Mutating a nanobody against tubulin-specific chaperone A

The target is tubulin-specific chaperone A from Lepeophtheirus salmonis: MDQKIKKLKIQTGVVKRLGKEKLSYRKEADMQKAKVEKMKADGRDECEVKKMNECMQESLMMIPDCHRRLENAIPELKAILNEFNSEEYNGNGDVLAAKKALEDSEEHLKAQ

The starting nanobody binder, numbered sequentially along its chain, is: EVQLVESGGGLVQAGGSLRLSCVASGITDAIYNMAWYRQPPGNERDWVATIRGRMLRYADSVKGRFTVSRDNAKNTLYLQMNSLEPEDTATYYCWDKIFEIWGQGTLVTVSS

A model of the two together, with the target as the first chain:
């Protein structure tokens, strides 16, 4: 029991983290894009603009990586969660958190 | 619960080397968007290095001397510090961007 709950909590954390990480890279890429546009408008040095653009591109490249890792992590969480299908777990906080993480992961997978 | 635990600090002579570890307990896939910071005695916490996916970035003051690496199987982030100088004396912290949590720090003292 304790070991099964531990596995559930760990894999729930993995799924949650990958989803948040993907969102974080999108947010950073958007912020970096706005900064590149402002630097160009302000007449900043071309080397500085190029460096910021490279940071933006790296953030964008990490989004599909997070997506693939999230896709790979979800089936494992579902398998673990399936071991908690009896009525005695219907209010369990860790089970509810795992279900929430799976719901959120569907939105993260849809996001670009 | 997710915690970051740094270790590997200590007293070392100038020119020496030290490797710090940061173990991310409670999650198995934590080492994709993390950073090292340091706080010299009586000063503000300064950025040292970042790992973001496959991108590694370093503060100018440590480039060529410090190397970040990770072991995802052990959920451990490393900071290899070479050619240490007295100015590197500080408490070193790891930081997780995704969950926005800090470790408790590990003290590095570099003597002349």
């Amino acid at each position: 029991m304790d070991q099964k709950i531990k596995k559930l909590k760990i894999q729930t954390g993995v799924v949650k983290r990958l989803g948040k990480e993907k969102l974080s890279y999108r947010k950073e890429a958007d912020m970096q894009k706005a900064k590149v546009e402002k630097m160009k408008a302000d007449g900043r040095d071309e080397c500085e603009v190029k460096k910021m653009n490279e940071c933006m591109q790296e953030s964008l490249m990490m989004i599909p990586d997070c997506h693939r890792r999230l896709e790979n992590a979800i089936p494992e969480l579902k398998a673990i969660l399936n071991e908690f299908n009896s009525e005695e777990y219907n209010g369990n906080g860790d089970v509810l958190a795992a279900k929430k993480a799976l719901e959120d992961s569907e939105e993260h997978l849809k996001a670009q | 619960e997710v915690q970051l635990v740094e270790s590997g600090g200590g007293l070392v002579q100038a020119g020496g080397s030290l490797r710090l570890s940061c173990v991310a307990s409670g999650i198995t896939d934590a080492i994709y968007n993390m950073a090292w910071y340091r706080q010299p005695p009586g000063n503000e916490r300064d950025w040292v290095a970042t790992i973001r996916g496959r991108m590694l970035r370093y503060a100018d003051s440590v480039k060529g001397r410090f190397t970040v690496s990770r072991d995802n199987a052990k959920n451990t982030l490393y900071l290899q510090m070479n050619s240490l100088e007295p100015e590197d004396t500080a408490t070193y912290y790891c930081w997780d961007k995704i969950f926005e949590i800090w470790g408790q720090g590990t003290l590095v003292t570099v003597s002349s």

Every structure and every effect on binding described here is a computed prediction, not a measurement.

1. Tyr32Ile changes a residue in the binder's CDR1 loop that rests against target Glu21 and Arg69 and hydrogen-bonds through its backbone to target Tyr25. Is a colleague right to expect poorer binding than with the starting design? Result: Yes, predicted binding is weaker. The candidate has no reliable placement on the target, but a short, branched side chain may be a poor substitute for a broad ring.

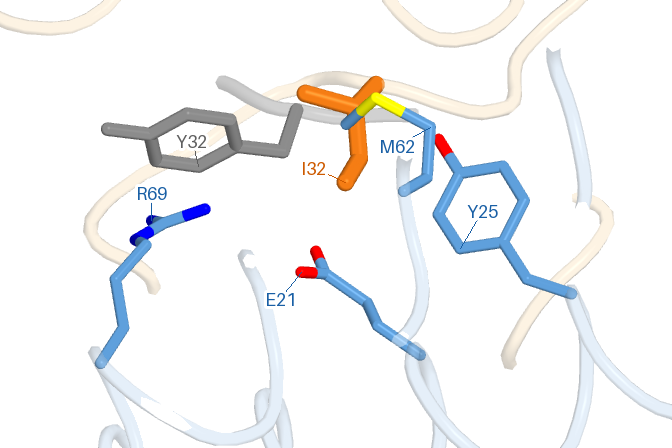
Tyr32Ile near target Glu21, Tyr25, Met62 and Arg69, with the old side chain gray, the new one orange and target residues blue. Dashes in these pictures mark polar contacts in a single prediction; only those that persist from model to model count as bonds in the text.

2. Binder Ile98, in CDR3, lies against target Arg17, Lys20 and Glu21, with a backbone hydrogen bond to Lys20. Would Ile98Phe likely compromise the binder's hold? Result: Yes, the predicted hold loosens. The binding position becomes uncertain; perhaps a rigid ring fits poorly among these long side chains.

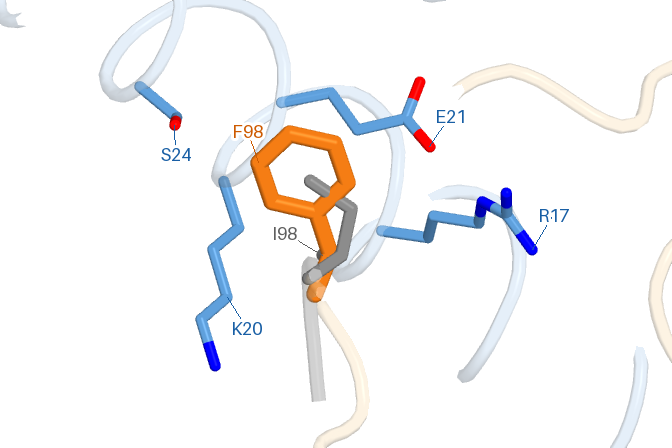
Ile98Phe with target Arg17, Lys20, Glu21 and Ser24.

3. How does predicted affinity change with Tyr32Phe, which removes the hydroxyl from the binder ring beside target Glu21 and Arg69? Result: It holds about steady, and the starting design stays. Since isoleucine fares worse, the ring may matter more than the hydroxyl, although this candidate also lacks a dependable placement.

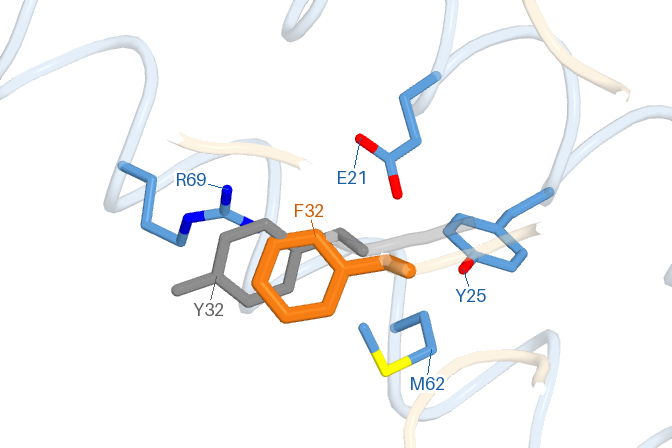
Tyr32Phe with target Glu21, Tyr25, Met62 and Arg69.

4. Asp29Ser + Tyr32Phe + Phe99Trp alters the binder's CDR1 salt bridge to target Arg69, its ring beside Glu21 and Arg69, and its CDR3 contact with Arg17. Does predicted binding suffer, as a colleague suspects? Result: No, it is comparable, and nothing is carried forward. Ser29 only grazes target Val14 and Leu18, Phe32 brushes target Tyr25, and Trp99 lies against target Lys16 and Lys20. Gains and losses may cancel.

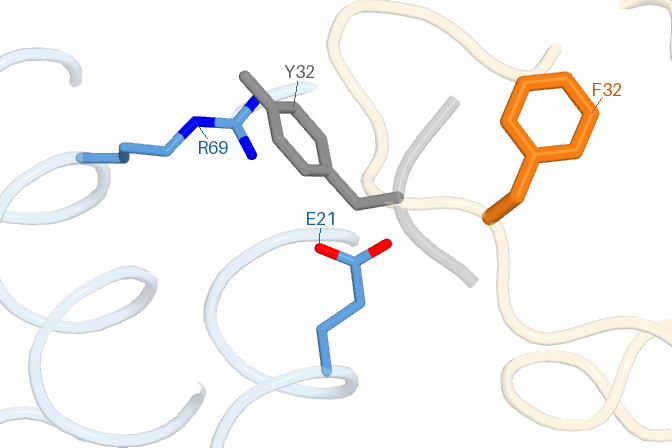
Tyr32Phe, one of this candidate's mutations, with target Glu21 and Arg69.

5. Binder Lys97, in CDR3, leans on target Glu28 and forms a salt bridge with it. Is Lys97Pro likely to weaken the hold? Result: No, the predicted hold tightens, and this becomes the best design so far. Pro97 makes no lasting target contact, but binder Asn33 gains hydrogen bonds to target Arg17 and Tyr25, and binder Arg57 gains a salt bridge to target Glu58. Proline restricts the backbone, so it may favor a loop shape that seats other residues better.

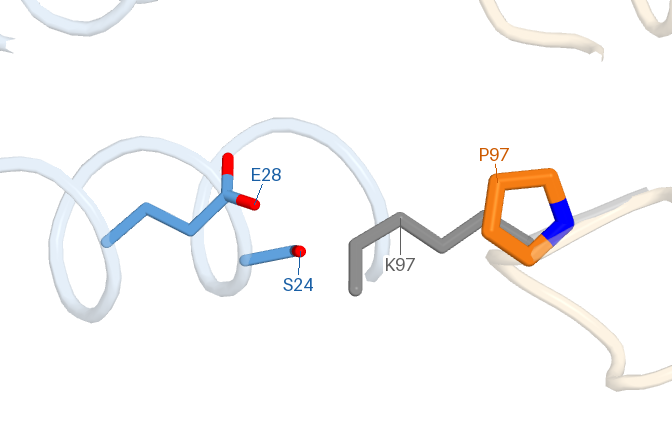
Lys97Pro with target Ser24 and Glu28.

6. Binder Gly26 skims target Ile10, binder Asp96 forms a salt bridge with target Arg17, and binder Ile98 lies along target Arg17, Lys20 and Glu21. What does Gly26His + Asp96Asn + Ile98Leu do to predicted affinity? Result: It falls sharply. No trustworthy binding position emerges. Losing the negative charge beside Arg17 is a plausible cause, but the mutations cannot be judged separately.

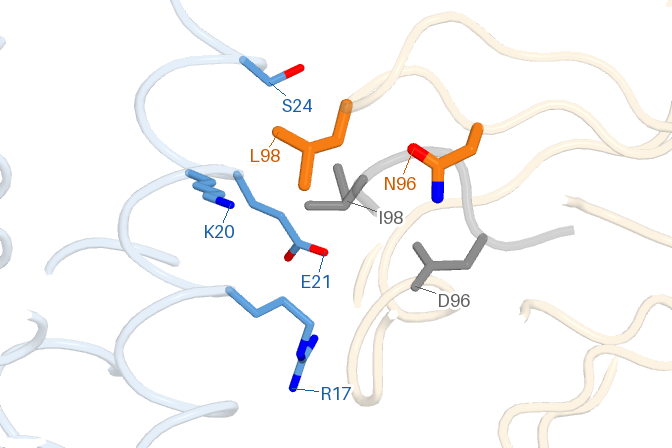
Ile98Leu and Asp96Asn with target Arg17, Lys20, Glu21 and Ser24.

7. Binder Met55, in CDR2, contacts target Glu58 and Met61. A colleague predicts that Met55Leu binds more poorly than the best design so far; do you agree? Result: No, it is predicted to bind more strongly, and Leu55 joins Pro97 in the best design so far. Leucine keeps only the Glu58 contact, so the contacts do not explain the gain. A less flexible side chain may be easier to hold in place.

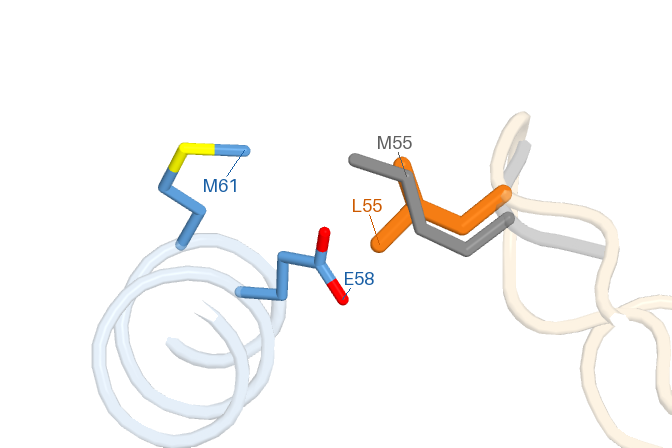
Met55Leu with target Glu58 and Met61.

8. Binder Asp29 now hydrogen-bonds through its backbone to target Arg17. Would Asp29Tyr put the hold at risk? Result: Yes, the predicted hold is much weaker. Tyr29 presses against target Val14 and Arg17, and the hydrogen bond is gone. Serine seems tolerated here in candidate 4, so the ring's bulk may matter more than the lost charge.

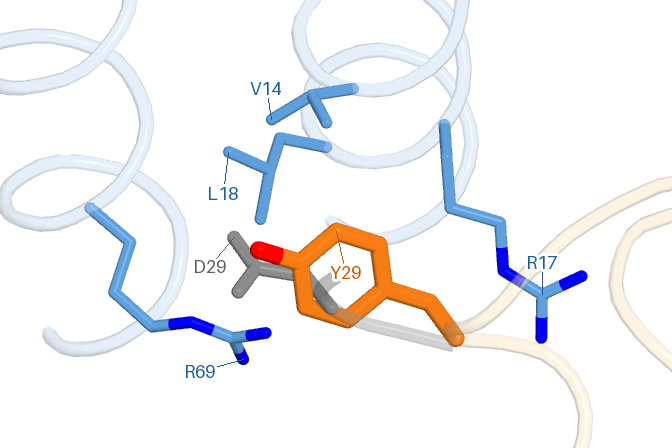
Asp29Tyr with target Val14, Arg17, Leu18 and Arg69.

9. Binder Ala30 touches target Arg17 and hydrogen-bonds to it through the backbone, binder Leu55 meets target Glu58, and binder Phe99 covers target Lys16, Arg17 and Lys20. How does predicted affinity respond to Ala30Ser + Leu55Met + Phe99Tyr? Result: It falls. Ser30 hardly reaches Arg17, while Met55 contacts Glu58 and target Met62. Tyr99 stays against Arg17 and hydrogen-bonds to the backbone of target Gly13, and binder Asp29 meets target Leu18. Undoing the favorable Met55Leu probably contributes; the other mutations' shares are unknown.

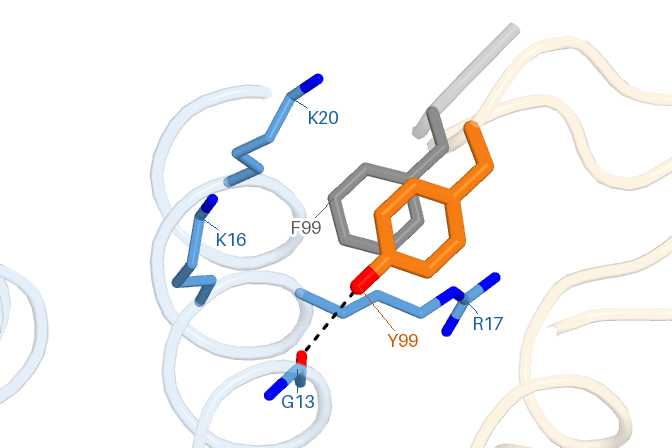
Phe99Tyr, one of this candidate's mutations, with target Gly13, Lys16, Arg17 and Lys20.

10. Asp96Tyr replaces the binder's CDR3 salt-bridge partner for target Arg17. Is a colleague right to predict a poorer binder? Result: Yes, predicted binding is far weaker. The candidate finds no convincing position on the target. Tyrosine is both uncharged and bulky, and either property could be responsible.

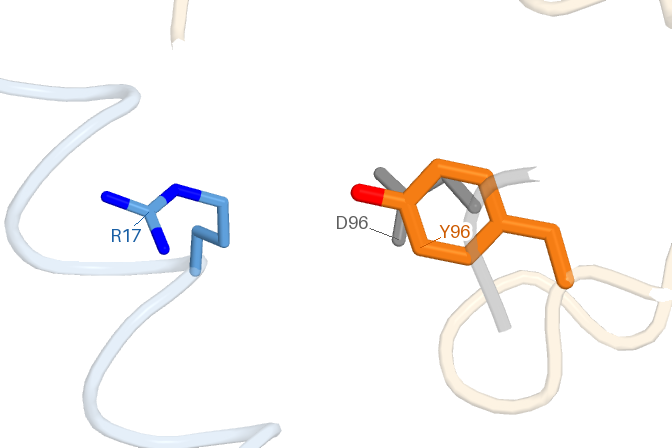
Asp96Tyr with target Arg17.

11. Would Asp96Val, a compact nonpolar replacement for the same partner of target Arg17, compromise the hold? Result: Yes, the predicted hold weakens greatly. The binder adopts a different position, and Val96 makes no consistent target contact. Since a small side chain also fares badly, the missing charge is a likelier explanation than bulk.

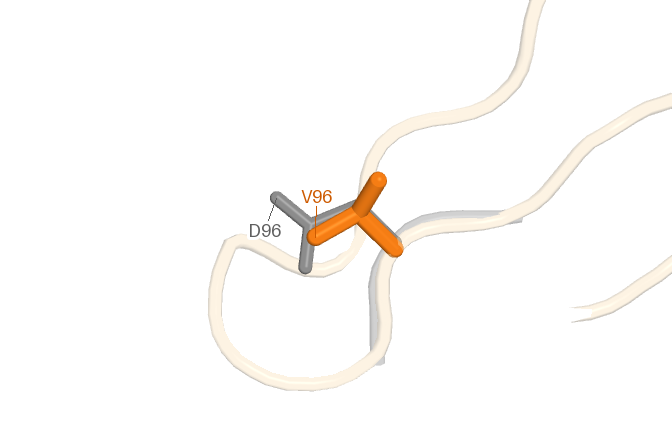
Asp96Val, with the old binder laid onto the new pose and no target residue close enough to be drawn.

12. Binder Ala30 and Asn33 both make backbone hydrogen bonds to target Arg17, and Asn33 also bonds to target Tyr25. Binder Phe99 lies across target Lys16, Arg17 and Lys20. What happens to predicted affinity with Ala30Gly + Asn33Pro + Phe99Met? Result: It drops. The binder shifts; Gly30 keeps its bond, Met99 touches only Arg17, and Pro33 has no stable contact. Binder Tyr32 meets Arg17 as Ile27 and Asp29 leave it, and binder Arg52 trades its bond to target Ser59 for one to Ser24. Proline lacks both asparagine's polar side chain and a backbone NH, making it a suspect, though its effect is not isolated.

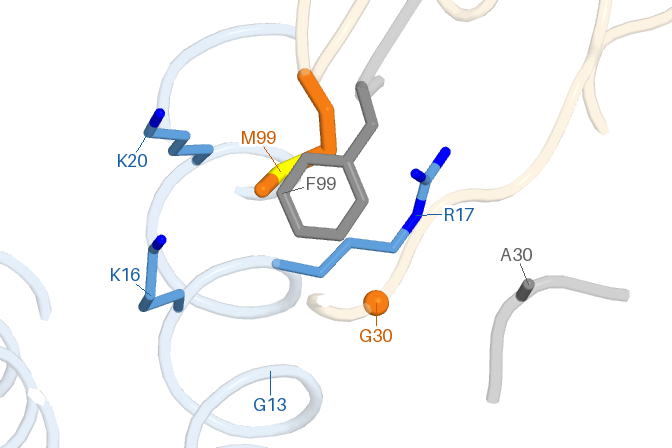
Phe99Met and Ala30Gly with target Gly13, Lys16, Arg17 and Lys20.

13. Asp96Gln puts a neutral, polar side chain where the binder forms a salt bridge with target Arg17. Is predicted binding poorer, as a colleague thinks? Result: Yes, by a wide margin. The placement is unreliable. Glutamine can make hydrogen bonds, so the outcomes at this position together suggest that polarity cannot stand in for aspartate's charge.

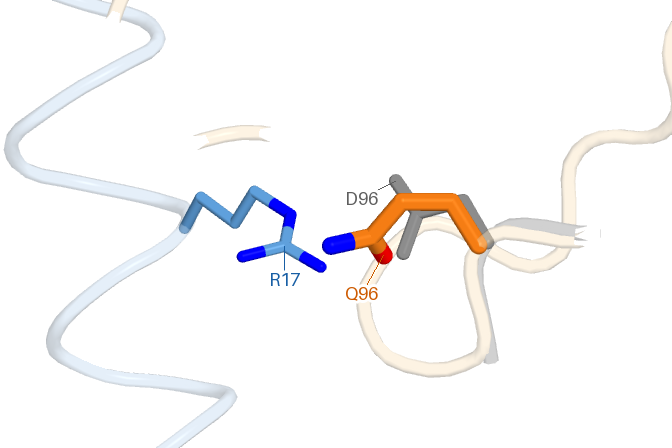
Asp96Gln with target Arg17, the variant laid onto the earlier design's pose.

14. Is Ile98Lys likely to loosen the hold, given that binder Ile98 nestles against target Arg17, Lys20 and Glu21? Result: Yes, the predicted loss is large. No credible binding position is found. Arg17 and Lys20 may repel the added positive charge, and the loss with phenylalanine suggests that isoleucine's shape also matters.

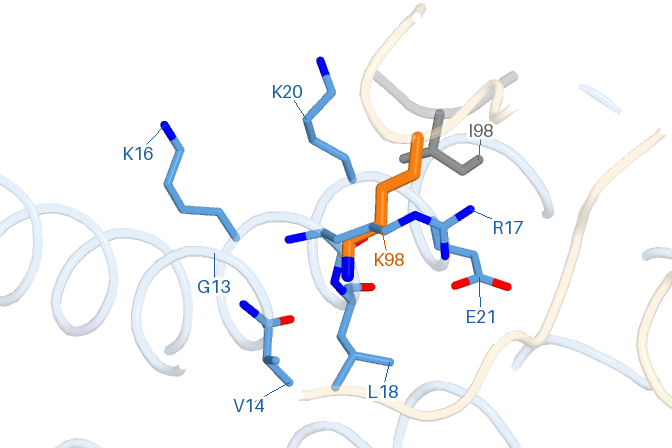
Ile98Lys with target Gly13, Val14, Lys16, Arg17, Leu18, Lys20 and Glu21, the variant laid onto the earlier design's pose.

15. Binder Leu55 rests on target Glu58. How does Leu55Tyr alter predicted affinity? Result: It rises sharply, and Tyr55 joins Pro97 in the best design so far. The ring contacts target Glu58 and Met62. Binder Arg57 also meets target Cys55, and binder Asp29 meets target Val14, despite coming near the like charge of target Glu21. A broad, rigid ring may cover this helical surface better than leucine or methionine does.

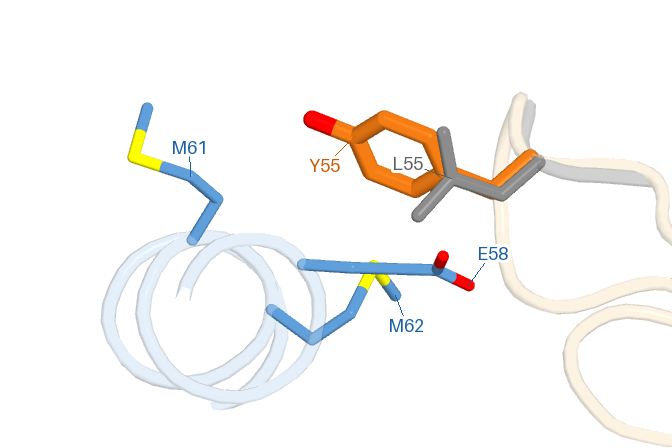
Leu55Tyr with target Glu58, Met61 and Met62.

16. Binder Tyr55 contacts target Glu58 and Met62, binder Arg57 touches target Cys55 and forms a salt bridge with Glu58, and binder Phe99 meets target Arg17 and Lys20. Is a colleague right to expect poorer binding from Tyr55Leu + Arg57Gln + Phe99Met? Result: No, predicted binding is stronger, and all three mutations are carried forward. Leu55 lies against Cys55 and Glu58, Gln57 just brushes Cys55, and Met99 stays on Arg17. Binder Thr28 gains contact and a hydrogen bond with Arg17, binder Asn33 settles against target Tyr25, and binder Ile27 leaves target Gly13, Val14 and Arg17. As leucine alone trails tyrosine, the gain probably depends on the combination, perhaps through a reseated CDR1.

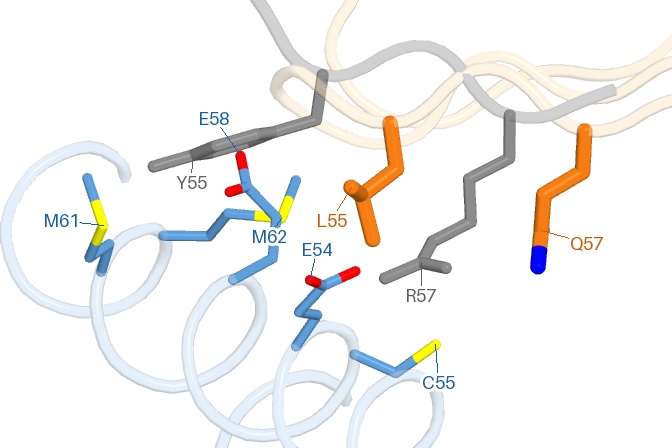
Tyr55Leu and Arg57Gln with target Glu54, Cys55, Glu58, Met61 and Met62.

17. Binder Pro97 has no persistent contact with the target. Would Pro97Arg likely compromise the hold? Result: Yes, the predicted hold is far weaker. Arg97 forms a salt bridge with target Glu28, and binder Tyr32 reaches target Met62. However, binder Thr28 loses its hydrogen bond to target Arg17, binder Asp29 leaves target Leu18, and binder Arg52 leaves Met62. Lysine and arginine both reach Glu28 yet trail proline, suggesting that loop shape outweighs this salt bridge.

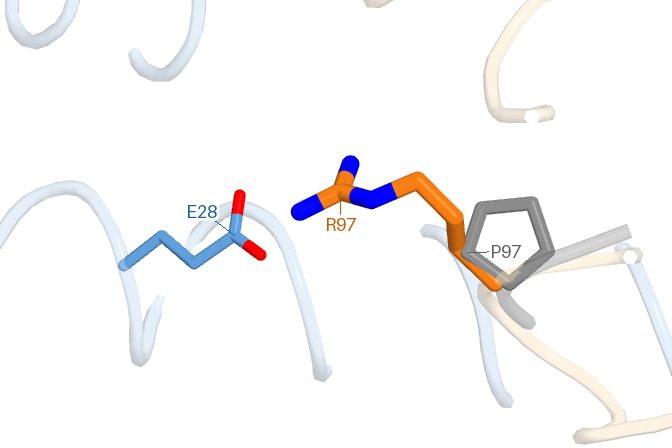
Pro97Arg with target Glu28.

The best design overall is candidate 16, which differs from the start by Met55Leu + Arg57Gln + Lys97Pro + Phe99Met. It is predicted to bind far better than the starting design, with a confidently modelled interface.

Its sequence is: EVQLVESGGGLVQAGGSLRLSCVASGITDAIYNMAWYRQPPGNERDWVATIRGRLLQYADSVKGRFTVSRDNAKNTLYLQMNSLEPEDTATYYCWDPIMEIWGQGTLVTVSS

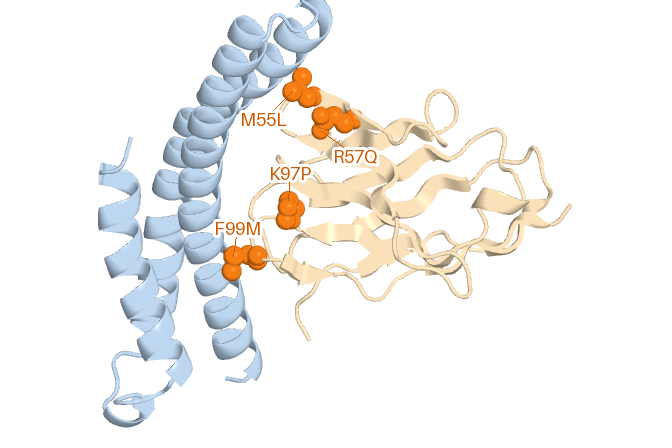
The whole final complex, with the target pale blue, the binder pale orange and the side chains that differ from the start as orange spheres.

The predictions favor a binder built around target Arg17. Binder Asp96 supplies a negative charge, Thr28 a hydrogen bond, and Ile98 and Met99 nonpolar contact. Isoleucine is the preferred residue tried at 98, where it also meets target Lys20 and Glu21. Beside it, proline is favored at 97, probably for its effect on the loop.

In CDR1, the predictions favor a small residue at 29, where aspartate meets target Val14 and Leu18 and pairs with Arg69, and an aromatic ring at 32, also against Arg69. Binder Asn33 rests on target Tyr25. In CDR2, Arg52 and Arg54 form salt bridges with target Glu28 and Glu58, though neither arginine is tested by mutation. Binder position 55 suits tyrosine or, alongside Gln57 and Met99, leucine.

The predictions argue against removing the charge at binder position 96, placing lysine or phenylalanine at 98, putting tyrosine at 29 or isoleucine at 32, and giving up Pro97 to gain a salt bridge.